The target is a nuclear transport factor 2 family protein from Nocardiaceae: MTTPRELADRYVERVNAGDLEGIVALFAVDAELLNPFGHFVGSDQVRGFYEKTILTVVPRVTAAGWVEQDNRIAFELEARVDGYQAVQYAMDHLTMSADREHIGRMALYYRQLSQ

The starting binder is an antibody Fv: VH: QVQLQQSGAELMKPGASVKISCKSTGYTYDSEFMEWIKQRPGHGLEWIGEIGLKYRFLNYNEKFKGKATFTADTSSNTAYMQLSSLTFEDSAVYYCARASSSRKSRTMDYWGQGTSVTVSS VL: DIVMTQSPSSLSASLGGRVTITCKASQDVFIPVGWYQHRPGKGPRLLIHYGSKTAPGIPSRFSGGGSGRDYSFNISNLEPEDIATYYCLQPLLFSTFGGGTKLEIK

Predicted complex (target, then binder):
């Protein structure tokens, strides 16, 4: 049985590797992904989001501030993109699927840049 | 080098459908999207949507859902956009566009020459 | 949806001069905007990507900058072929063009 932390660690690792299919494989087939750009439901929509972001930009992501309870984990992210000076800050909230092997719901909350 | 060749101008009647083609020549690139853009006379550029050529991800501007339908034939390197139930508002020049393989950014480096669609009674 | 507010909608400048065009996004964008030139009778052309990187074959007199929500685009040493409409584009997910800026040169 996979822990939320183990699943989050794999997620961060695969994002850093630019591994689109590896990222999608972590999500349940009926998983939900929520972020300021929309609500993405199911493998095809999740794949589309990461294909557009990961293949366009291969970010270097670091994670910290882990808070884990039951089938959920929340963590802070810093994302850096080569050739871009700004650092993007976010908080991710990952909820495992009922089978406790996949991401059932992932919510991304971005820090709003001042000005 | 990549070149995009679109099908020719179309004169259409209201209520009809039209299918515009966009053929890529040059090297085929992984994980590319074909973008579709509309420009009415006297108006700016408007993004219609895109199709992912490898995984067939379809992404439509909400305004064009039900109006535009994207398909692609990887074996011929040709993407298609069908516009249905044509009205006068669909009279425009339509462009396809694609990013070059040498970049990881979301850009539209290569543009087709445009396809003029005129809808009139 | 992200709305791109481009200013000004038109402008006029002298040969050899300099112009600045701005775009403001309705929310922060992760991928900085691109800038496109659309000359009459031609297809659009990419000038700047990633907010500030000049596309291959584009003269250095075209430049861009900004971050977050606020982006700018500059043309220096204006030449007759720069008569065009210029567009910013936010390229992530639901791509959105700015309203365009029509440049005239006197």
């Amino acid at each position: 049985m996979t822990t939320p932390r183990e699943l989050a660690d794999r997620y961060v690792e695969r994002v850093n590797a630019g591994d689109l299919e590896g990222i999608v494989a972590l999500f349940a087939v009926d998983a939900e992904l929520l972020n300021p750009f929309g609500h993405f439901v199911g493998s095809d929509q999740v794949r589309g989001f990461y294909e557009k972001t990961i293949l366009t930009v291969v970010p270097r992501v670091t994670a910290a501030g882990w808070v884990e309870q039951d089938n959920r984990i929340a963590f802070e992210l810093e994302a850096r993109v080569d050739g871009y000076q700004a650092v993007q800050y976010a908080m991710d909230h990952l909820t495992m699927s009922a089978d406790r092997e996949h991401i059932g719901r992932m919510a991304l909350y971005y820090r709003q840049l001042s000005q | 080098q990549v070149q995009l060749q679109q099908s020719g101008a179309e004169l259409m009647k209201p209520g009809a459908s039209v299918k515009i083609s966009c053929k890529s020549t040059g090297y085929t690139y992984d994980s590319e999207f074909m973008e579709w853009i509309k420009q009415r006379p006297g108006h700016g550029l408007e993004w219609i949507g895109e199709i992912g050529l490898k995984y067939r991800f379809l992404n439509y501007n909400e305004k064009f859902k039900g109006k535009a339908t994207f398909t692609a034939d990887t074996s011929s390197n040709t993407a298609y956009m069908q516009l249905s139930s044509l009205t006068f508002e669909d009279s425009a020049v339509y462009y396809c566009a694609r990013a070059s393989s040498s970049r990881k950014s979301r850009t539209m480096d290569y543009w087709g020459q445009g396809t003029s669609v005129t809808v009139s009674s | 949806d992200i709305v791109m507010t481009q200013s000004p909608s038109s402008l006029s400048a002298s040969l050899g001069g300099r112009v600045t065009i701005t775009c403001k996004a309705s929310q922060d964008v992760f991928i900085p905007v691109g800038w496109y030139q659309h000359r009459p009778g031609k297809g659009p052309r990419l000038l700047i990507h990633y907010g500030s990187k000049t596309a291959p074959g584009i003269p250095s007199r075209f430049s861009g900058g900004g971050s977050g929500r606020d982006y700018s685009f500059n043309i220096s040493n204006l030449e007759p072929e720069d008569i065009a409409t210029y567009y910013c584009l936010q390229p992530l997910l639901f791509s959105t063009f700015g309203g365009g800026t029509k440049l005239e040169i006197k």

The site centres on a helical stretch of the target carrying Arg47, Glu51, Lys52 and Thr56, with Phe37 and Tyr84 in neighbouring loops. Antibody residues take the prefix H: (heavy) or L: (light) and are numbered sequentially along each chain; target residues have no prefix. Every structure, gain, loss and neutral result here is computed rather than measured.

## Variant 1: H:33

Does changing H:phenylalanine 33 to tyrosine compromise recognition of the target?

Prediction: No, recognition improves. Both rings lie against Glu51 and Lys52, but tyrosine also hydrogen-bonds to Glu51. Its hydroxyl probably supplies a polar partner without sacrificing packing. This becomes the baseline.

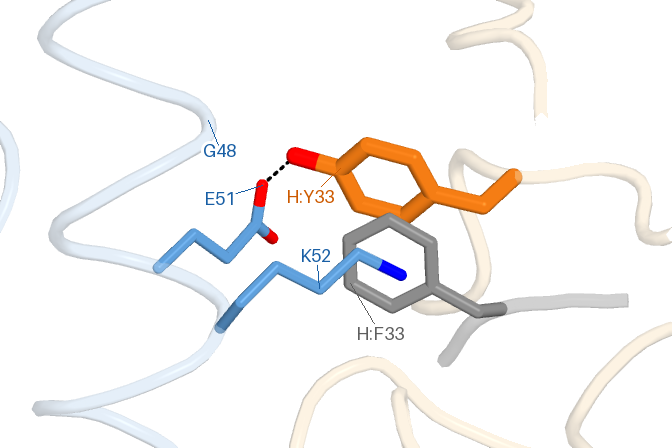
H:Phe33 to Tyr beside Gly48, Glu51 and Lys52, with the old side chain gray, the new one orange and target residues blue. The close-ups each come from a single predicted structure, whose polar contacts are dashed; the description keeps to bonds found in a majority of the models.

## Variant 2: H:33, H:55, L:50

What happens to binding with H:tyrosine 33 to alanine, H:tyrosine 55 to glutamine and L:tyrosine 50 to serine?

Prediction: It likely falls sharply. No reliable pose emerges, so the baseline stays. The edits remove rings from Glu51 and Lys52 (H:33) and from Asp44 and Arg47 (H:55), which plausibly matters more than L:Tyr50's faint contact with Thr56.

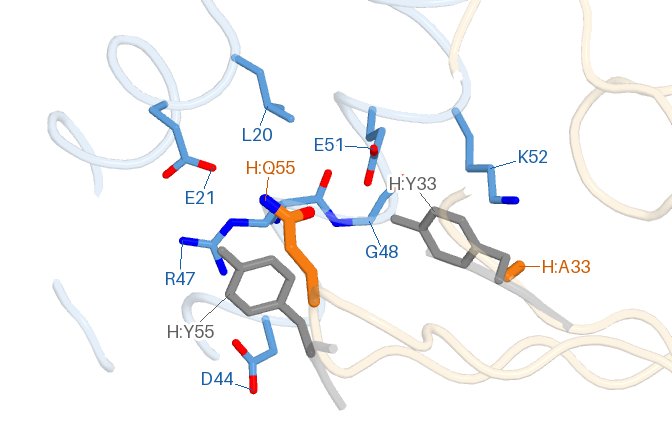
H:Tyr55 to Gln and H:Tyr33 to Ala, overlaid on the earlier pose near Asp44, Arg47, Glu51 and Lys52.

## Variant 3: L:31

What is the net effect of changing L:isoleucine 31 to leucine?

Prediction: Essentially none. Isoleucine rests against Thr56 and Val57, while leucine makes no lasting contact, suggesting that this packing contributes little. The baseline keeps isoleucine.

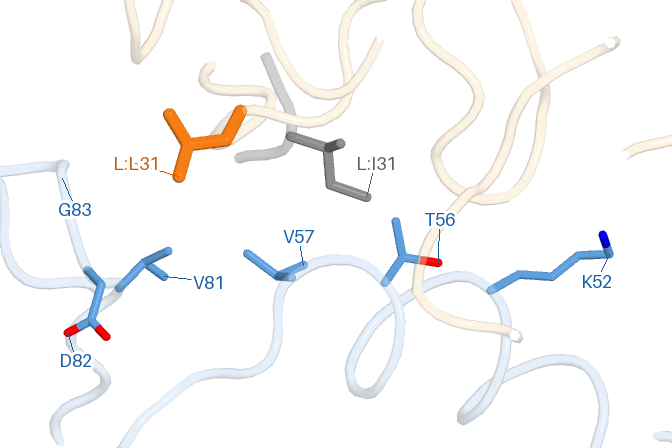
L:Ile31 to Leu near Thr56 and Val57.

## Variant 4: H:33, H:56, L:92

How do H:tyrosine 33 to arginine, H:arginine 56 to tyrosine and L:leucine 92 to tyrosine change affinity?

Prediction: They probably lower it greatly. The pose becomes uncertain and the edits are dropped. H:Arg33 could pair with Glu51 but might repel Lys52, and L:Tyr92 may crowd Phe37, where leucine fitted. H:Arg56 only brushed Asp44 and Gln45.

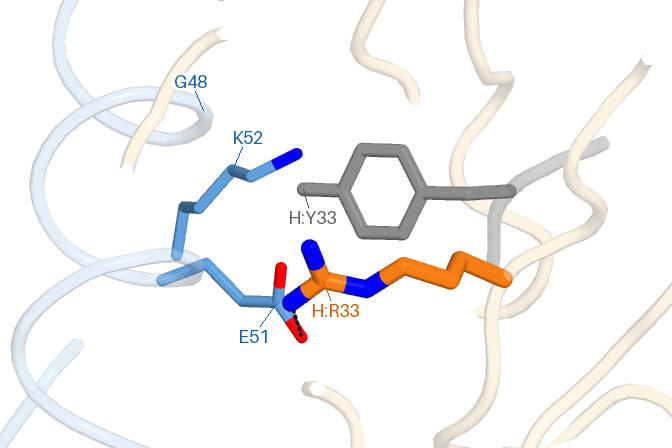
H:Tyr33 to Arg beside Gly48, Glu51 and Lys52.

## Variant 5: H:56, H:58, L:30

Do H:arginine 56 to methionine, H:leucine 58 to glutamine and L:phenylalanine 30 to leucine compromise recognition?

Prediction: Yes, severely. There is no dependable pose, and the baseline stands. H:Arg56 and L:Phe30 had only glancing contacts, while H:Leu58 made a backbone hydrogen bond with Gln45. The heavy-chain edits may disturb that loop, though the contacts cannot identify a cause.

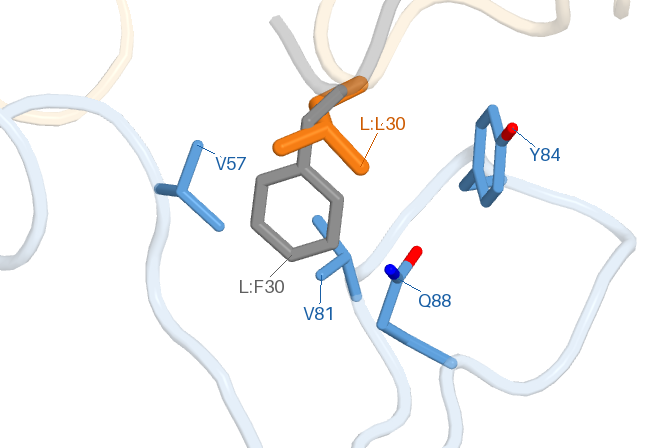
L:Phe30 to Leu near Val57, Val81, Tyr84 and Gln88.

## Variant 6: H:33, H:102, L:29

What happens to binding with H:tyrosine 33 to asparagine, H:serine 102 to lysine and L:valine 29 to isoleucine?

Prediction: It likely drops steeply. With no credible pose, the variant is set aside. H:Ser102 had no stable contact and L:Val29 merely grazed Tyr84, so suspicion falls on H:33: asparagine can hydrogen-bond but lacks tyrosine's reach and flat surface.

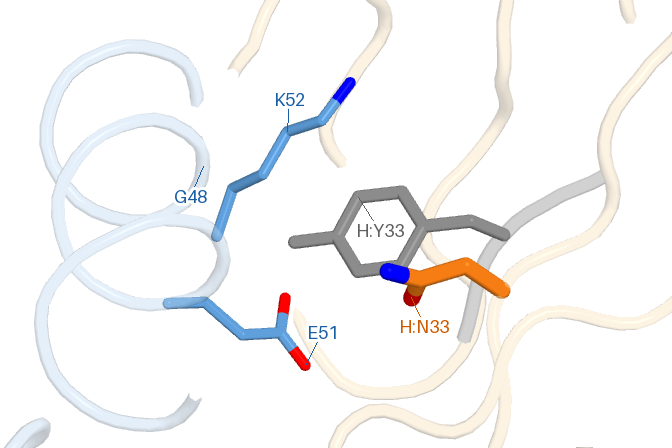
H:Tyr33 to Asn beside Gly48, Glu51 and Lys52.

## Variant 7: L:30

What is the net effect of changing only L:phenylalanine 30 to leucine?

Prediction: No appreciable change. Leucine settles against Gln88, where phenylalanine skimmed Val57, Val81 and Gln88. The baseline stays, and this tolerance points to the heavy-chain edits, or the combination, behind variant 5's loss.

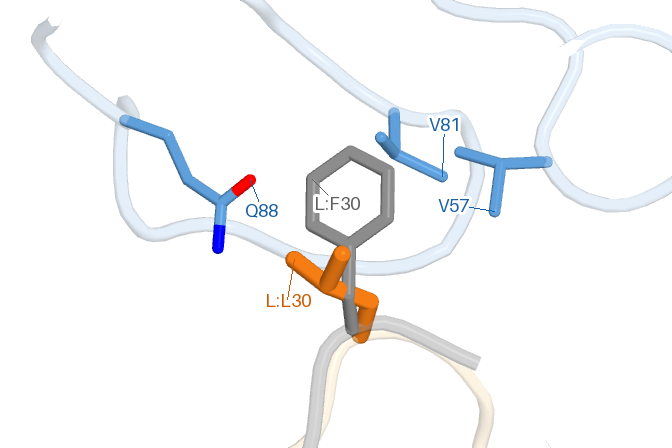
L:Phe30 to Leu near Val57, Val81 and Gln88.

## Variant 8: H:33, L:29, L:94

How do H:tyrosine 33 to phenylalanine, L:valine 29 to leucine and L:phenylalanine 94 to leucine change affinity?

Prediction: They probably lower it. The pose is unreliable and nothing is kept. Reverting H:33 removes the hydroxyl that pairs with Glu51, so the loss fits variant 1. Changes at L:94, against Phe37, and L:29, near Tyr84, may also contribute.

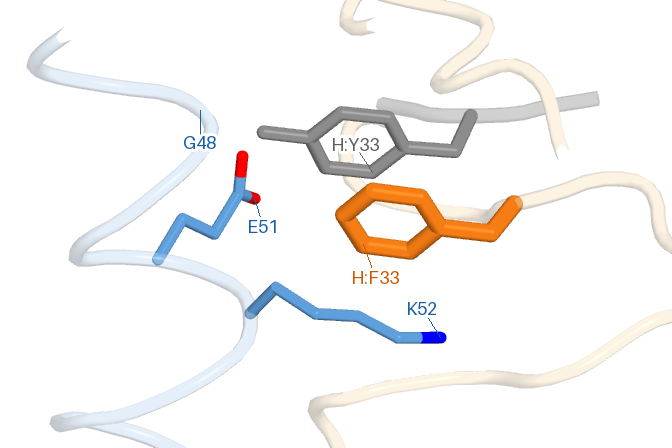
H:Tyr33 to Phe beside Gly48, Glu51 and Lys52.

## Variant 9: H:52

Does changing H:glycine 52 to asparagine compromise recognition?

Prediction: Yes, severely. The model finds no convincing pose, so glycine stays. It had no regular target contact to lose; perhaps its loop has no room for a side chain, or needs a backbone shape that glycine allows.

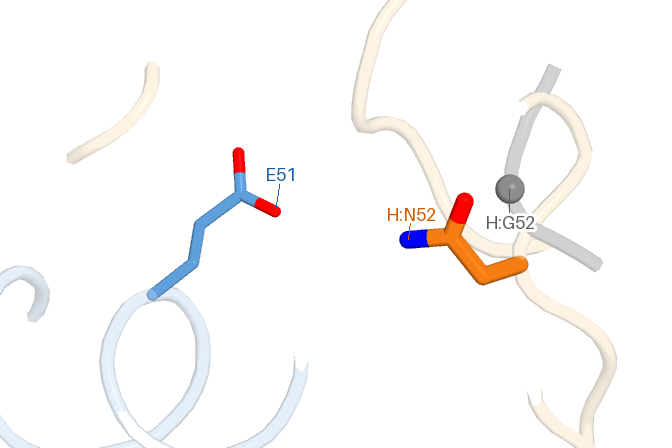
H:Gly52 to Asn near Glu51.

## Variant 10: H:101, H:104, L:93

What happens to binding with H:serine 101 to valine, H:lysine 104 to tyrosine and L:leucine 93 to phenylalanine?

Prediction: It likely rises sharply. Two previously unengaged positions join the interface: H:Val101 packs against Glu51, and H:Tyr104 meets Val58 while forming a backbone-to-backbone hydrogen bond with Leu55. L:Phe93 keeps leucine's contacts with Phe37, Phe49 and Lys52 and adds Phe40, plausibly filling this aromatic patch better. The edits cannot be credited separately, and all enter the baseline.

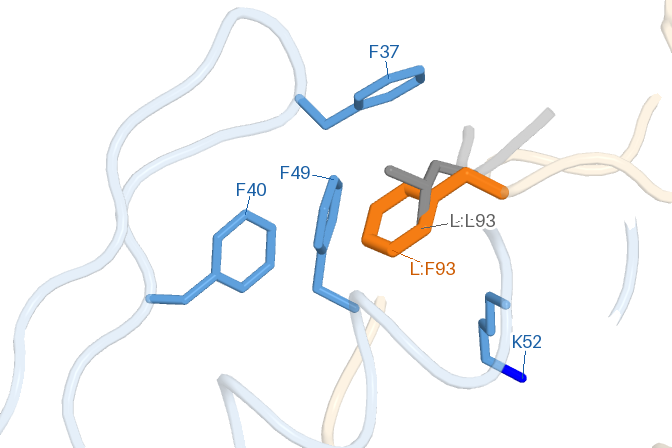
L:Leu93 to Phe among Phe37, Phe40, Phe49 and Lys52.

## Variant 11: H:31, H:55, H:57

What is the net effect of H:serine 31 to asparagine, H:tyrosine 55 to glutamate and H:phenylalanine 57 to methionine?

Prediction: A large loss in binding. No trustworthy pose remains, and the baseline holds. H:Ser31 hardly reached Glu51, but H:Tyr55 covered Asp44 and Arg47, and H:Phe57 lay across Phe40, Gln45, Gly48 and Lys52. Flexible replacements may fit these surfaces poorly, and glutamate could repel Asp44.

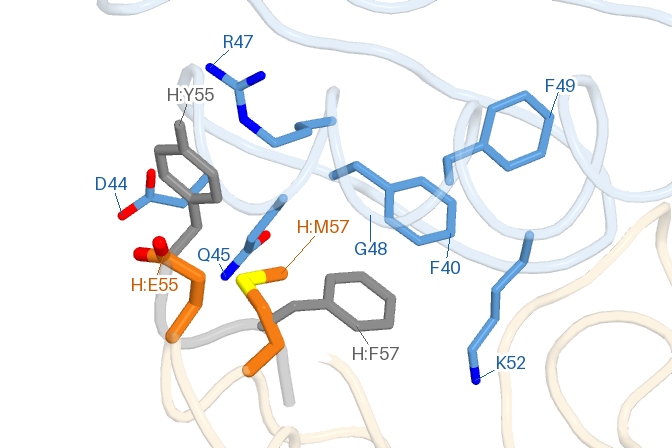
H:Phe57 to Met and H:Tyr55 to Glu near Phe40, Asp44, Arg47, Gly48 and Lys52.

## Variant 12: H:56, H:106, L:30

How do H:arginine 56 to aspartate, H:arginine 106 to asparagine and L:phenylalanine 30 to leucine change affinity?

Prediction: They probably raise it. H:Asn106 removes a positive charge beside Lys52, which gains a salt bridge with H:Glu35. H:56 trades a backbone hydrogen bond with Gln45 for one with Asp44. L:Leu30 still packs against Val57, Tyr84 and Gln88, while the backbone bond with Tyr84 passes from L:30 to L:Val29. Reduced repulsion at Lys52 is a plausible explanation, but is not isolated. All three edits carry forward.

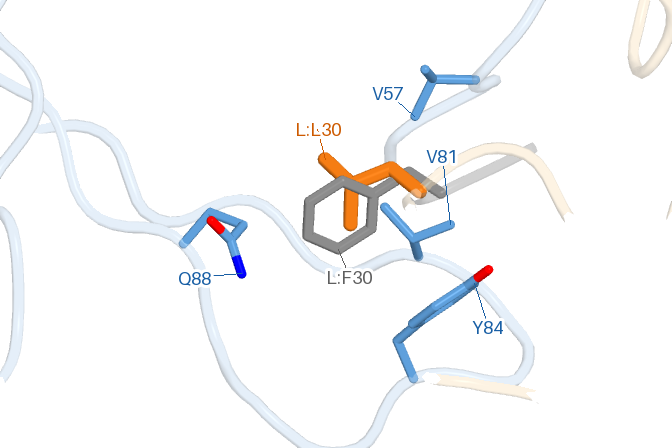
L:Phe30 to Leu near Val57, Val81, Tyr84 and Gln88.

## Variant 13: H:54, L:51, L:94

Do H:lysine 54 to serine, L:glycine 51 to threonine and L:phenylalanine 94 to arginine compromise recognition?

Prediction: No, recognition is about the same. H:54 stays out of contact, L:Thr51 gains a hydrogen bond to Tyr84, and L:Arg94 bonds to Phe37's backbone in place of packing against it. Meanwhile H:Asp56 loses its bond and packing with Asp44, leaving like charges close. Gains and losses may cancel, and the baseline is unchanged.

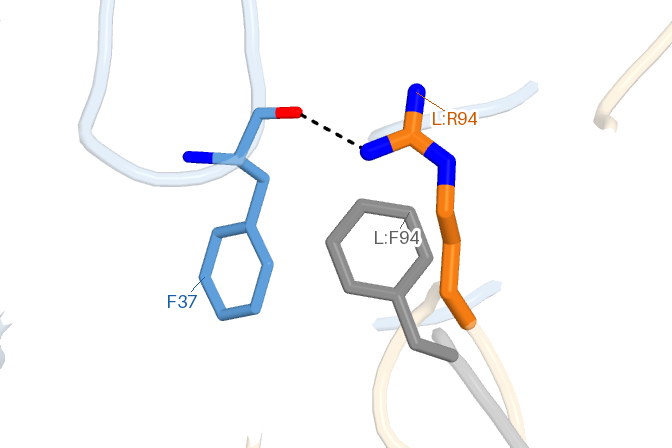
L:Phe94 to Arg beside Phe37.

## Variant 14: H:55

What happens to binding with H:tyrosine 55 to arginine?

Prediction: It likely falls steeply. Arginine still lies against Asp44 and Arg47 but brings positive charge close to the latter, and the H:Glu35 salt bridge with Lys52 disappears. Glutamine and glutamate here also appeared in much poorer variants, so losing the ring may matter alongside repulsion. Tyrosine stays.

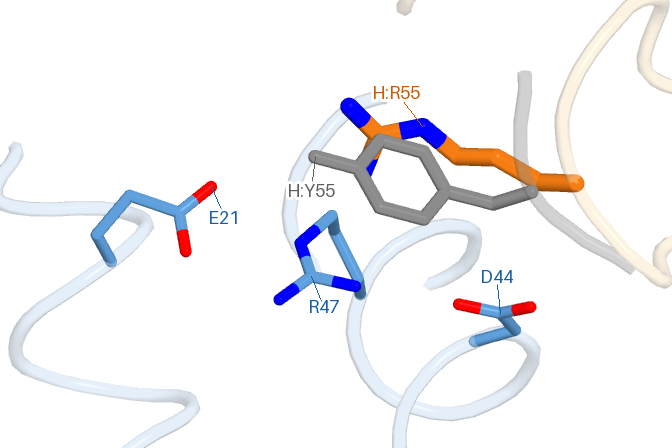
H:Tyr55 to Arg near Glu21, Asp44 and Arg47.

## The resulting design

Variant 12 is the best overall, with a confidently modelled interface and far better predicted binding than the start. It carries H:Tyr33, H:Asp56, H:Val101, H:Tyr104, H:Asn106, L:Leu30 and L:Phe93.

Its sequence is: VH: QVQLQQSGAELMKPGASVKISCKSTGYTYDSEYMEWIKQRPGHGLEWIGEIGLKYDFLNYNEKFKGKATFTADTSSNTAYMQLSSLTFEDSAVYYCARASVSRYSNTMDYWGQGTSVTVSS VL: DIVMTQSPSSLSASLGGRVTITCKASQDVLIPVGWYQHRPGKGPRLLIHYGSKTAPGIPSRFSGGGSGRDYSFNISNLEPEDIATYYCLQPLFFSTFGGGTKLEIK

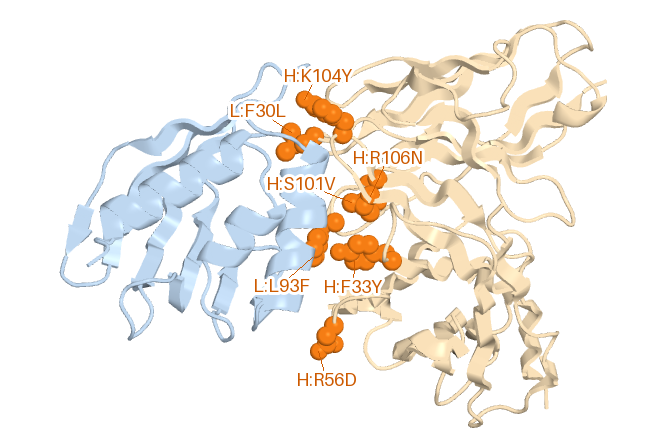
The final complex, with the target pale blue, the binder pale orange and side chains that differ from the start as orange spheres.

## What this target wants

The predictions favor aromatic rings along the target's helix: tyrosine at H:33 to pack and hydrogen-bond with Glu51, tyrosine at H:55 over Asp44 and Arg47, and probably phenylalanine at H:57 over Gly48. Lys52 pairs with the acidic H:Glu35 and H:Glu50, with a neutral residue nearby at H:106.

As a group, hydrophobic side chains are favored at H:101 against Glu51, H:104 against Val58, and L:93 among Phe37, Phe40 and Phe49. L:30 and L:31 tolerate leucine.

The models argue against replacing H:Gly52 with something larger, giving up the rings at H:33 or H:55, and placing positive charge beside Arg47 or, less certainly, Lys52.